An asparagine in a loop of the target, an iron-sulfur cluster biosynthesis family protein from Bacillaceae, is touched by both chains of the starting antibody Fv. The site around it mixes hydrophobic side chains with charged ones.

Target sequence: MNIQITKSAFSELSNRSNTFLDNYLSLKYDIDGCGCVVSGVIHLVEVELTEIEESLVLAKSNLPNVKVVYERQYEWVYDDDMLIDYESKVNSFILKSSNQIFNPRMKFIQEG

Starting Fv: VH: EVQLQQSGAELVRPGALVKLSCKASGFPLRASEIHWVKQRPEQGLELIGWILAGFRELIYDPKFQDKASITADTSSNTAYLQLSSLTSEDTAVYYCARLKSVLNLYWGQGTTLTVSS VL: DIKMTQSPSSMSASLGESVTITCKASRDIDNFLSWYQQKPWKSPKTLIYYTNKLKDGVPSRFSGSGSGQDYSLTISSLESDDTATYYCLQGYTTPFTFGSGTKLELK

Numbering runs sequentially along each chain, not by an antibody scheme. All structures and outcomes here are model predictions, so experiments might show something different. Each design alters the baseline, the best design so far.

## Design 1: heavy-chain A31L, light-chain F32L

Heavy-chain Ala31 lies against target Ile52 and hydrogen-bonds through its backbone to target Tyr24. Light-chain Phe32 contacts target Phe10, Leu63 and Asn65. Does leucine at both positions weaken the interaction?

Result: Yes, the predicted interaction weakens. Leu31 meets target Thr50, Glu51 and Ile52 but loses the hydrogen bond, while Leu32 keeps only target Phe10. Either loss could be responsible.

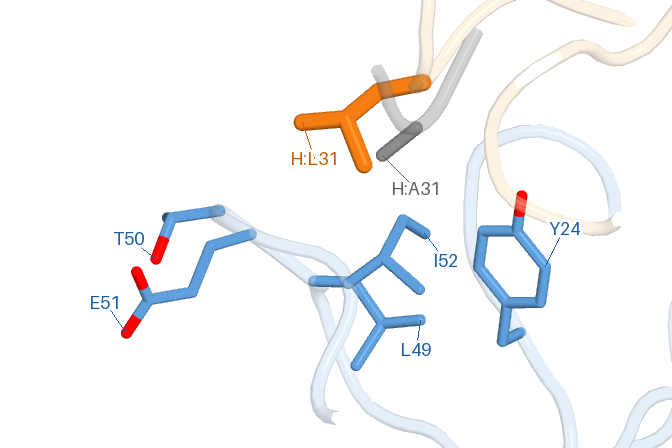
Heavy-chain A31L near target Tyr24, Thr50, Glu51 and Ile52, with the old side chain gray, the new one orange and target residues blue. Throughout, dashed lines are the polar contacts of just the one model drawn; only those that persist from model to model count as bonds in the text.

## Design 2: heavy-chain S101Y

The backbone of heavy-chain Ser101, in CDR-H3, hydrogen-bonds to target Asp22. How does tyrosine here change binding?

Result: It erodes predicted binding. The ring rests against target Asp22 without that bond, and a new salt bridge from heavy-chain Lys100 to the same aspartate does not compensate. A small polar residue probably fits better.

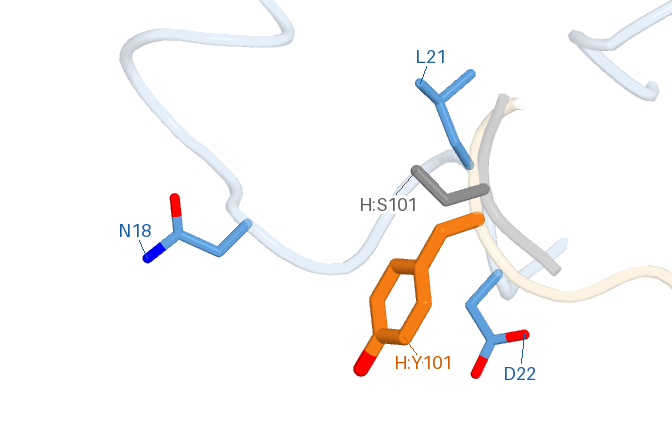
Heavy-chain S101Y beside target Asn18, Leu21 and Asp22.

## Design 3: heavy-chain P28W and F55Y

Heavy-chain Pro28 touches target Thr50, while Phe55, in CDR-H2, nestles among target Tyr24, Ile52, Leu56, Val57, Leu58 and Val69. Do these swaps tend to improve or spoil binding?

Result: They spoil predicted binding badly, and the complex cannot be placed reliably enough to read contacts. Burying a hydroxyl in a hydrophobic patch may be costly, though the bulky tryptophan could also be to blame.

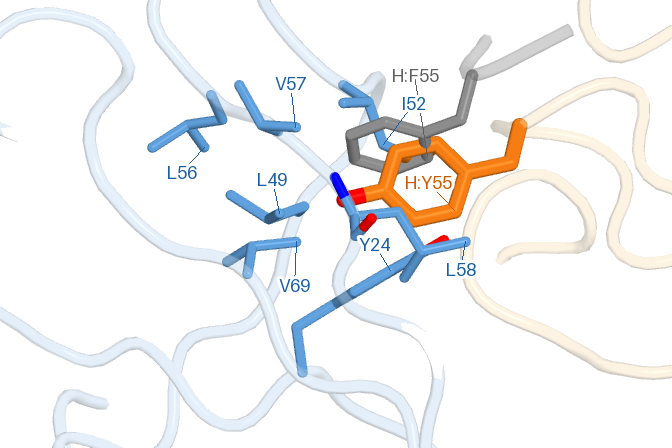
Heavy-chain F55Y with target Tyr24, Ile52, Leu58 and Val69.

## Design 4: heavy-chain G54F, light-chain G91Y

Heavy-chain Gly54 grazes target Ile52, and the backbone of light-chain Gly91 hydrogen-bonds to target Asn65. What would you expect if both became aromatic?

Result: Expect weaker binding. Phe54 gains contact with target Ile52, Glu53 and Glu54, but Tyr91 loses the hydrogen bond. A large ring may keep CDR-L3 from settling against the asparagine, although the swaps cannot be judged separately.

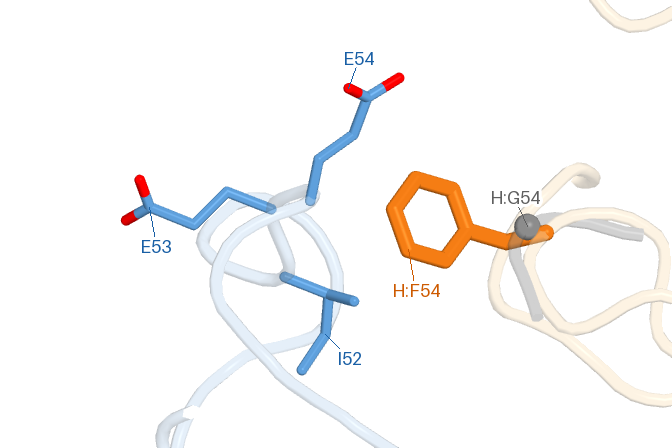
Heavy-chain G54F alongside target Ile52, Glu53 and Glu54.

## Design 5: light-chain F32N

Light-chain Phe32, in CDR-L1, spans target Phe10, Leu63 and Asn65. Does swapping it for asparagine weaken the interaction?

Result: Yes, the modelled interaction weakens. Asn32 only brushes target Asn65. Since leucine also gives up contacts here, this surface seems to suit a broad aromatic ring.

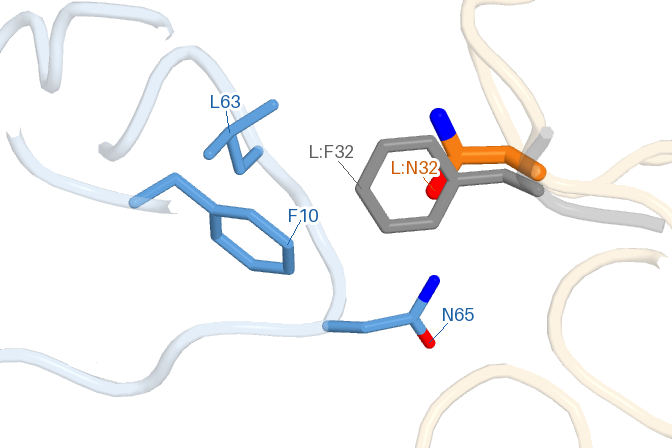
Light-chain F32N with target Phe10, Leu63 and Asn65.

## Design 6: heavy-chain P28H and K100Y

Heavy-chain Pro28 rests on target Thr50, and heavy-chain Lys100 on target Asp22. How do histidine and tyrosine change binding?

Result: They reduce computed binding. Both newcomers hardly reach those partners, and heavy-chain Arg30 loses its salt bridge to target Glu51. Removing a positive charge beside an aspartate may contribute.

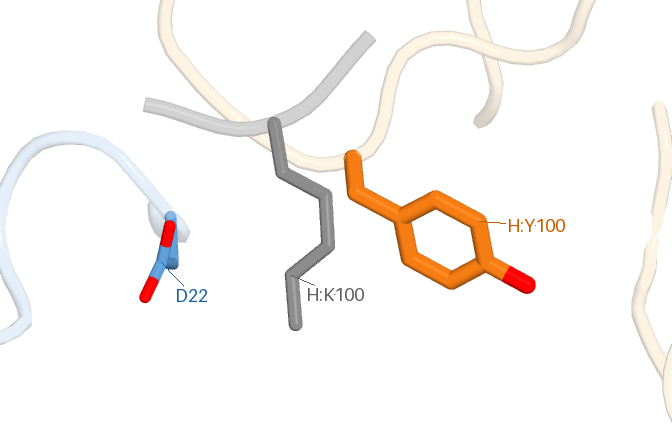
Heavy-chain K100Y next to target Asp22.

## Design 7: heavy-chain L52E and L103Y

Heavy-chain Leu52 lightly touches target Tyr24, Leu58 and Lys67, and heavy-chain Leu103 skims target Asn65. Would these swaps tend to improve or spoil binding?

Result: They are predicted to spoil it severely, leaving no trustworthy arrangement of the complex. Such faint original contacts do not explain this; perhaps the leucines support the antibody's own loops.

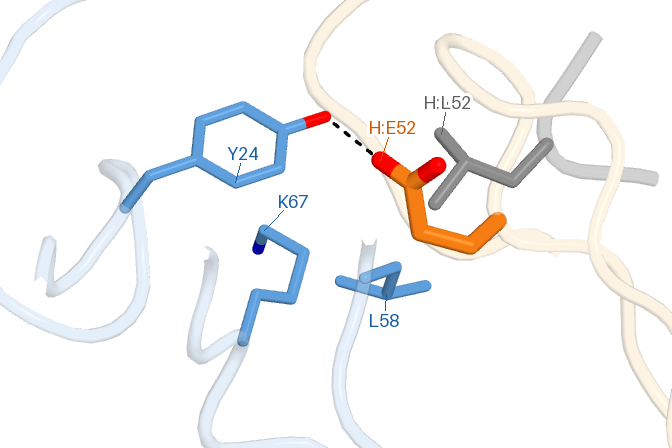
Heavy-chain L52E with target Tyr24, Leu58 and Lys67.

## Design 8: heavy-chain R30G, light-chain F96W

Heavy-chain Arg30 forms a salt bridge with target Glu51, and light-chain Phe96 sits on target Pro64. What would you expect from glycine and tryptophan in their places?

Result: Expect roughly unchanged binding, so the starting Fv remains the baseline. Trp96 still covers target Pro64, while Gly30 just grazes target Ile52. The salt bridge and light-chain Gly91's hydrogen bond both disappear, so the contacts do not explain the tie.

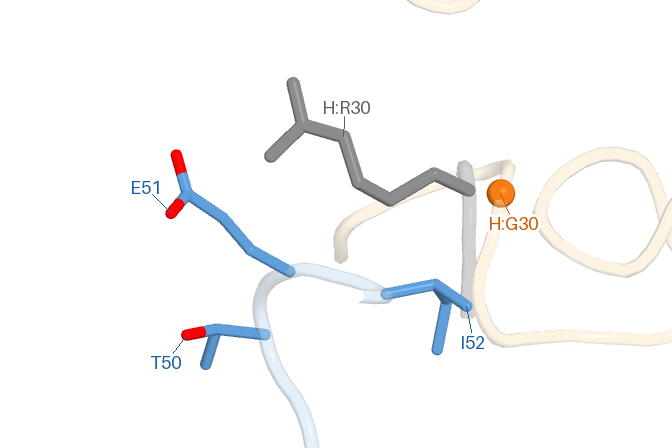
Heavy-chain R30G near target Thr50, Glu51 and Ile52.

## Design 9: heavy-chain L99N and V102A

In CDR-H3, heavy-chain Leu99 scarcely reaches target Asn65, while Val102 presses against it. Do these swaps weaken the interaction?

Result: No, the predicted interaction tightens, and both swaps enter the baseline. Asn99 hydrogen-bonds to target Asn65 as Ala102 draws back, and heavy-chain Arg56 gains a salt bridge to target Glu54. More polar, less crowded surroundings may suit the target's asparagine, but neither swap can take sole credit.

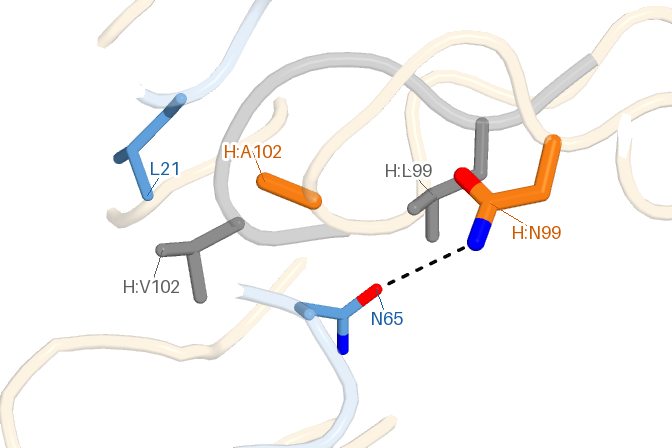
Heavy-chain V102A and L99N with target Leu21 and Asn65.

## Design 10: heavy-chain G54R, light-chain G91S

Heavy-chain Gly54 makes only glancing contact with target Ile52, and light-chain Gly91 bonds through its backbone to target Asn65. How do arginine and serine change binding?

Result: They boost predicted binding, and both join the baseline. Arg54 hydrogen-bonds to the backbone of target Glu53. Ser91 keeps the backbone bond to target Asn65 and adds one from its side chain. Positive charge plausibly suits the acidic loop, and a small hydroxyl the asparagine.

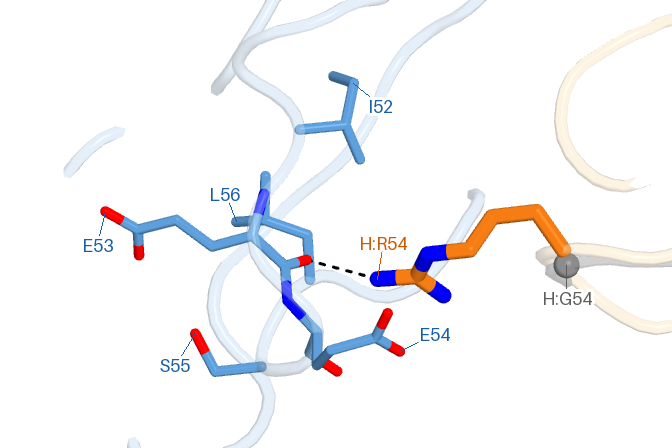
Heavy-chain G54R beside target Ile52, Glu53, Glu54 and Ser55.

## Design 11: heavy-chain E57S

In this baseline, heavy-chain Glu57 leans on target Leu58 and forms a salt bridge with target Lys67. Does serine tend to improve or spoil binding?

Result: It seems to do neither in the model, and the baseline keeps glutamate. Ser57 loses the bridge and only skims target Leu58. Heavy-chain Glu33 now contacts target Lys67, which may compensate.

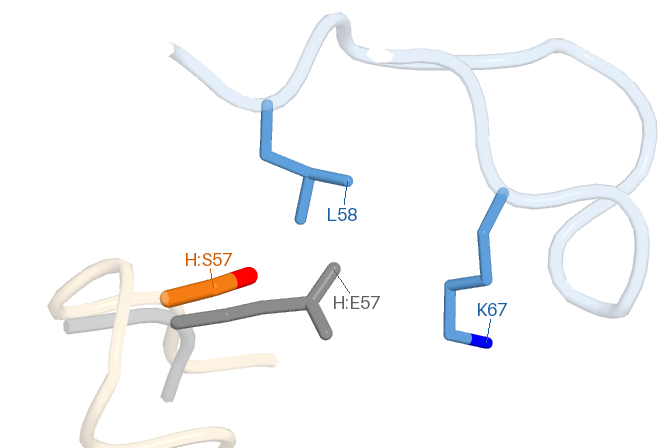
Heavy-chain E57S with target Leu58 and Lys67.

## Design 12: heavy-chain R54V

Heavy-chain Arg54 hydrogen-bonds to the backbone of target Glu53. What would you expect if valine replaced it?

Result: Expect much weaker binding. Val54 touches target Ile52 and Glu54, but its side chain cannot form that bond, and contacts elsewhere with target Lys67 and Leu21 are lost. This lone swap suggests that arginine's reach and polarity matter more than hydrophobic contact, consistent with the design carrying phenylalanine here.

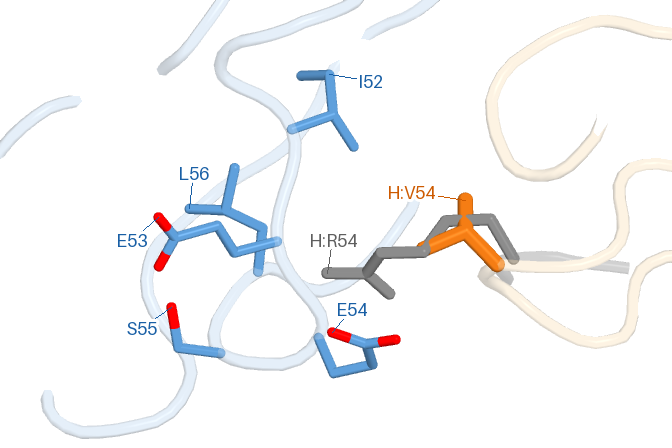
Heavy-chain R54V beside target Ile52, Glu53 and Glu54.

## Design 13: heavy-chain R30A and F55W

Heavy-chain Arg30 now pairs with target Glu54, and heavy-chain Phe55 lies among target Tyr24, Val57, Leu58 and Val69. Do these swaps weaken the interaction?

Result: Yes, the computed interaction weakens sharply. Ala30 has no lasting contact, while Trp55 stays in the patch and hydrogen-bonds to the backbone of target Leu56. Heavy-chain Arg54 switches backbone partners and heavy-chain Glu57 loses its salt bridge, so the larger ring may displace CDR-H2. Losing Arg30 could also matter, though its removal is tolerated on the earlier baseline.

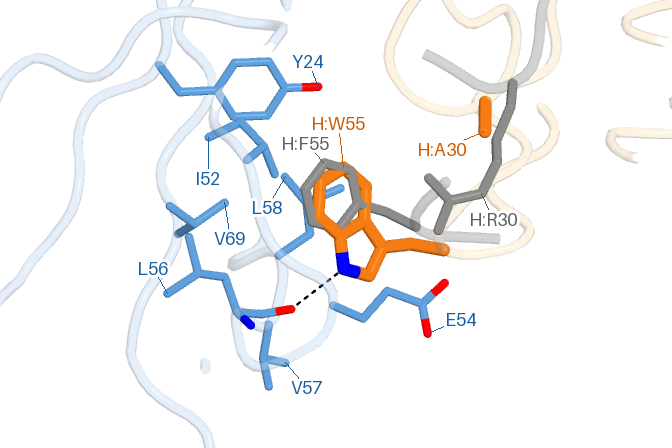
Heavy-chain F55W and R30A with target Tyr24, Glu54, Leu56 and Leu58.

## Design 14: light-chain D30L

Light-chain Asp30, in CDR-L1, forms a salt bridge with target Lys7. How does leucine change binding?

Result: It strengthens predicted binding and becomes part of the baseline. Leu30 lies against target Lys7 and Phe10, both helical residues. Covering the lysine's hydrocarbon stem and the neighbouring ring is probably worth more than a salt bridge that competes with water.

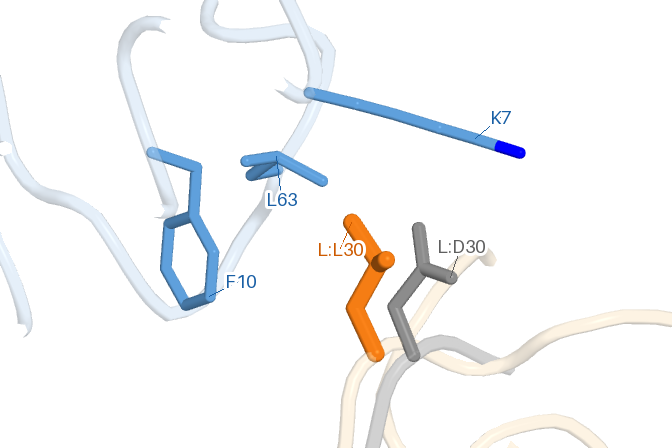
Light-chain D30L near target Lys7, Phe10 and Leu63.

## Design 15: heavy-chain N99H

In the current baseline, heavy-chain Asn99 only brushes target Asn65. Would histidine tend to improve or spoil binding?

Result: It greatly spoils predicted binding. His99 does hydrogen-bond to target Asn65, so the contacts leave the drop unexplained. The ring may be too bulky for this spot.

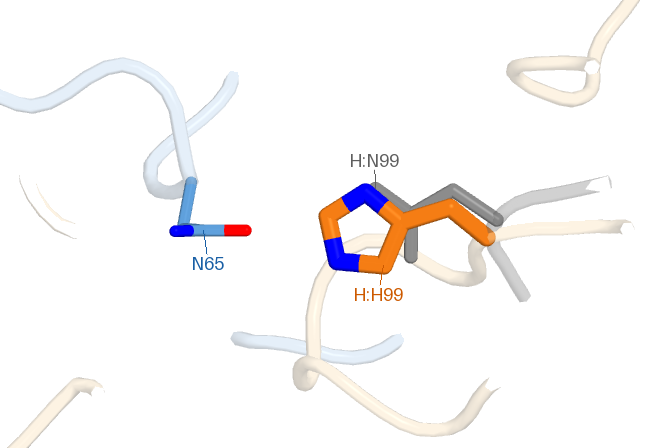
Heavy-chain N99H next to target Asn65.

## What the target favors

Design 14 is the best overall, with a confidently modelled interface and far better predicted binding than the start. It carries heavy-chain G54R, L99N and V102A, and light-chain D30L and G91S.

Final Fv: VH: EVQLQQSGAELVRPGALVKLSCKASGFPLRASEIHWVKQRPEQGLELIGWILARFRELIYDPKFQDKASITADTSSNTAYLQLSSLTSEDTAVYYCARNKSALNLYWGQGTTLTVSS VL: DIKMTQSPSSMSASLGESVTITCKASRDILNFLSWYQQKPWKSPKTLIYYTNKLKDGVPSRFSGSGSGQDYSLTISSLESDDTATYYCLQSYTTPFTFGSGTKLELK

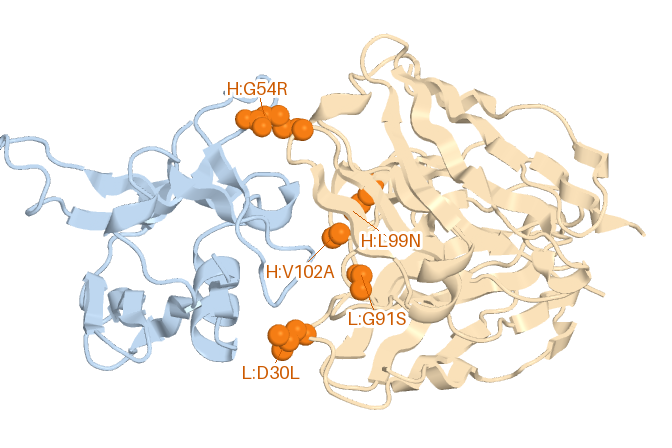
The whole final complex, with the target pale blue, the binder pale orange and side chains that differ from the start as orange spheres.

The predictions favor hydrophobic contact in two areas. Heavy-chain Phe55 occupies the patch around target Tyr24, Leu58 and Val69, while light-chain Leu30, Phe32 and Tyr50 gather around target Phe10. Single swaps support leucine at light-chain 30 and the aromatic ring at 32.

Elsewhere they favor polar partners: arginine at heavy-chain 54 for the target's Glu53 and Glu54 loop, and serine at heavy-chain 101 for target Asp22. Around target Asn65 they prefer the compact light-chain Ser91 and heavy-chain Asn99 and Ala102, though each arrives in a paired swap. The salt bridge from heavy-chain Glu57 appears dispensable.

The predictions argue against valine at heavy-chain 54, histidine at 99 and tyrosine at 101, and against asparagine at light-chain 32. Less certainly, because the evidence comes from paired swaps, they disfavor enlarging heavy-chain Phe55, placing a large ring at light-chain 91, or replacing heavy-chain Leu52 and Leu103.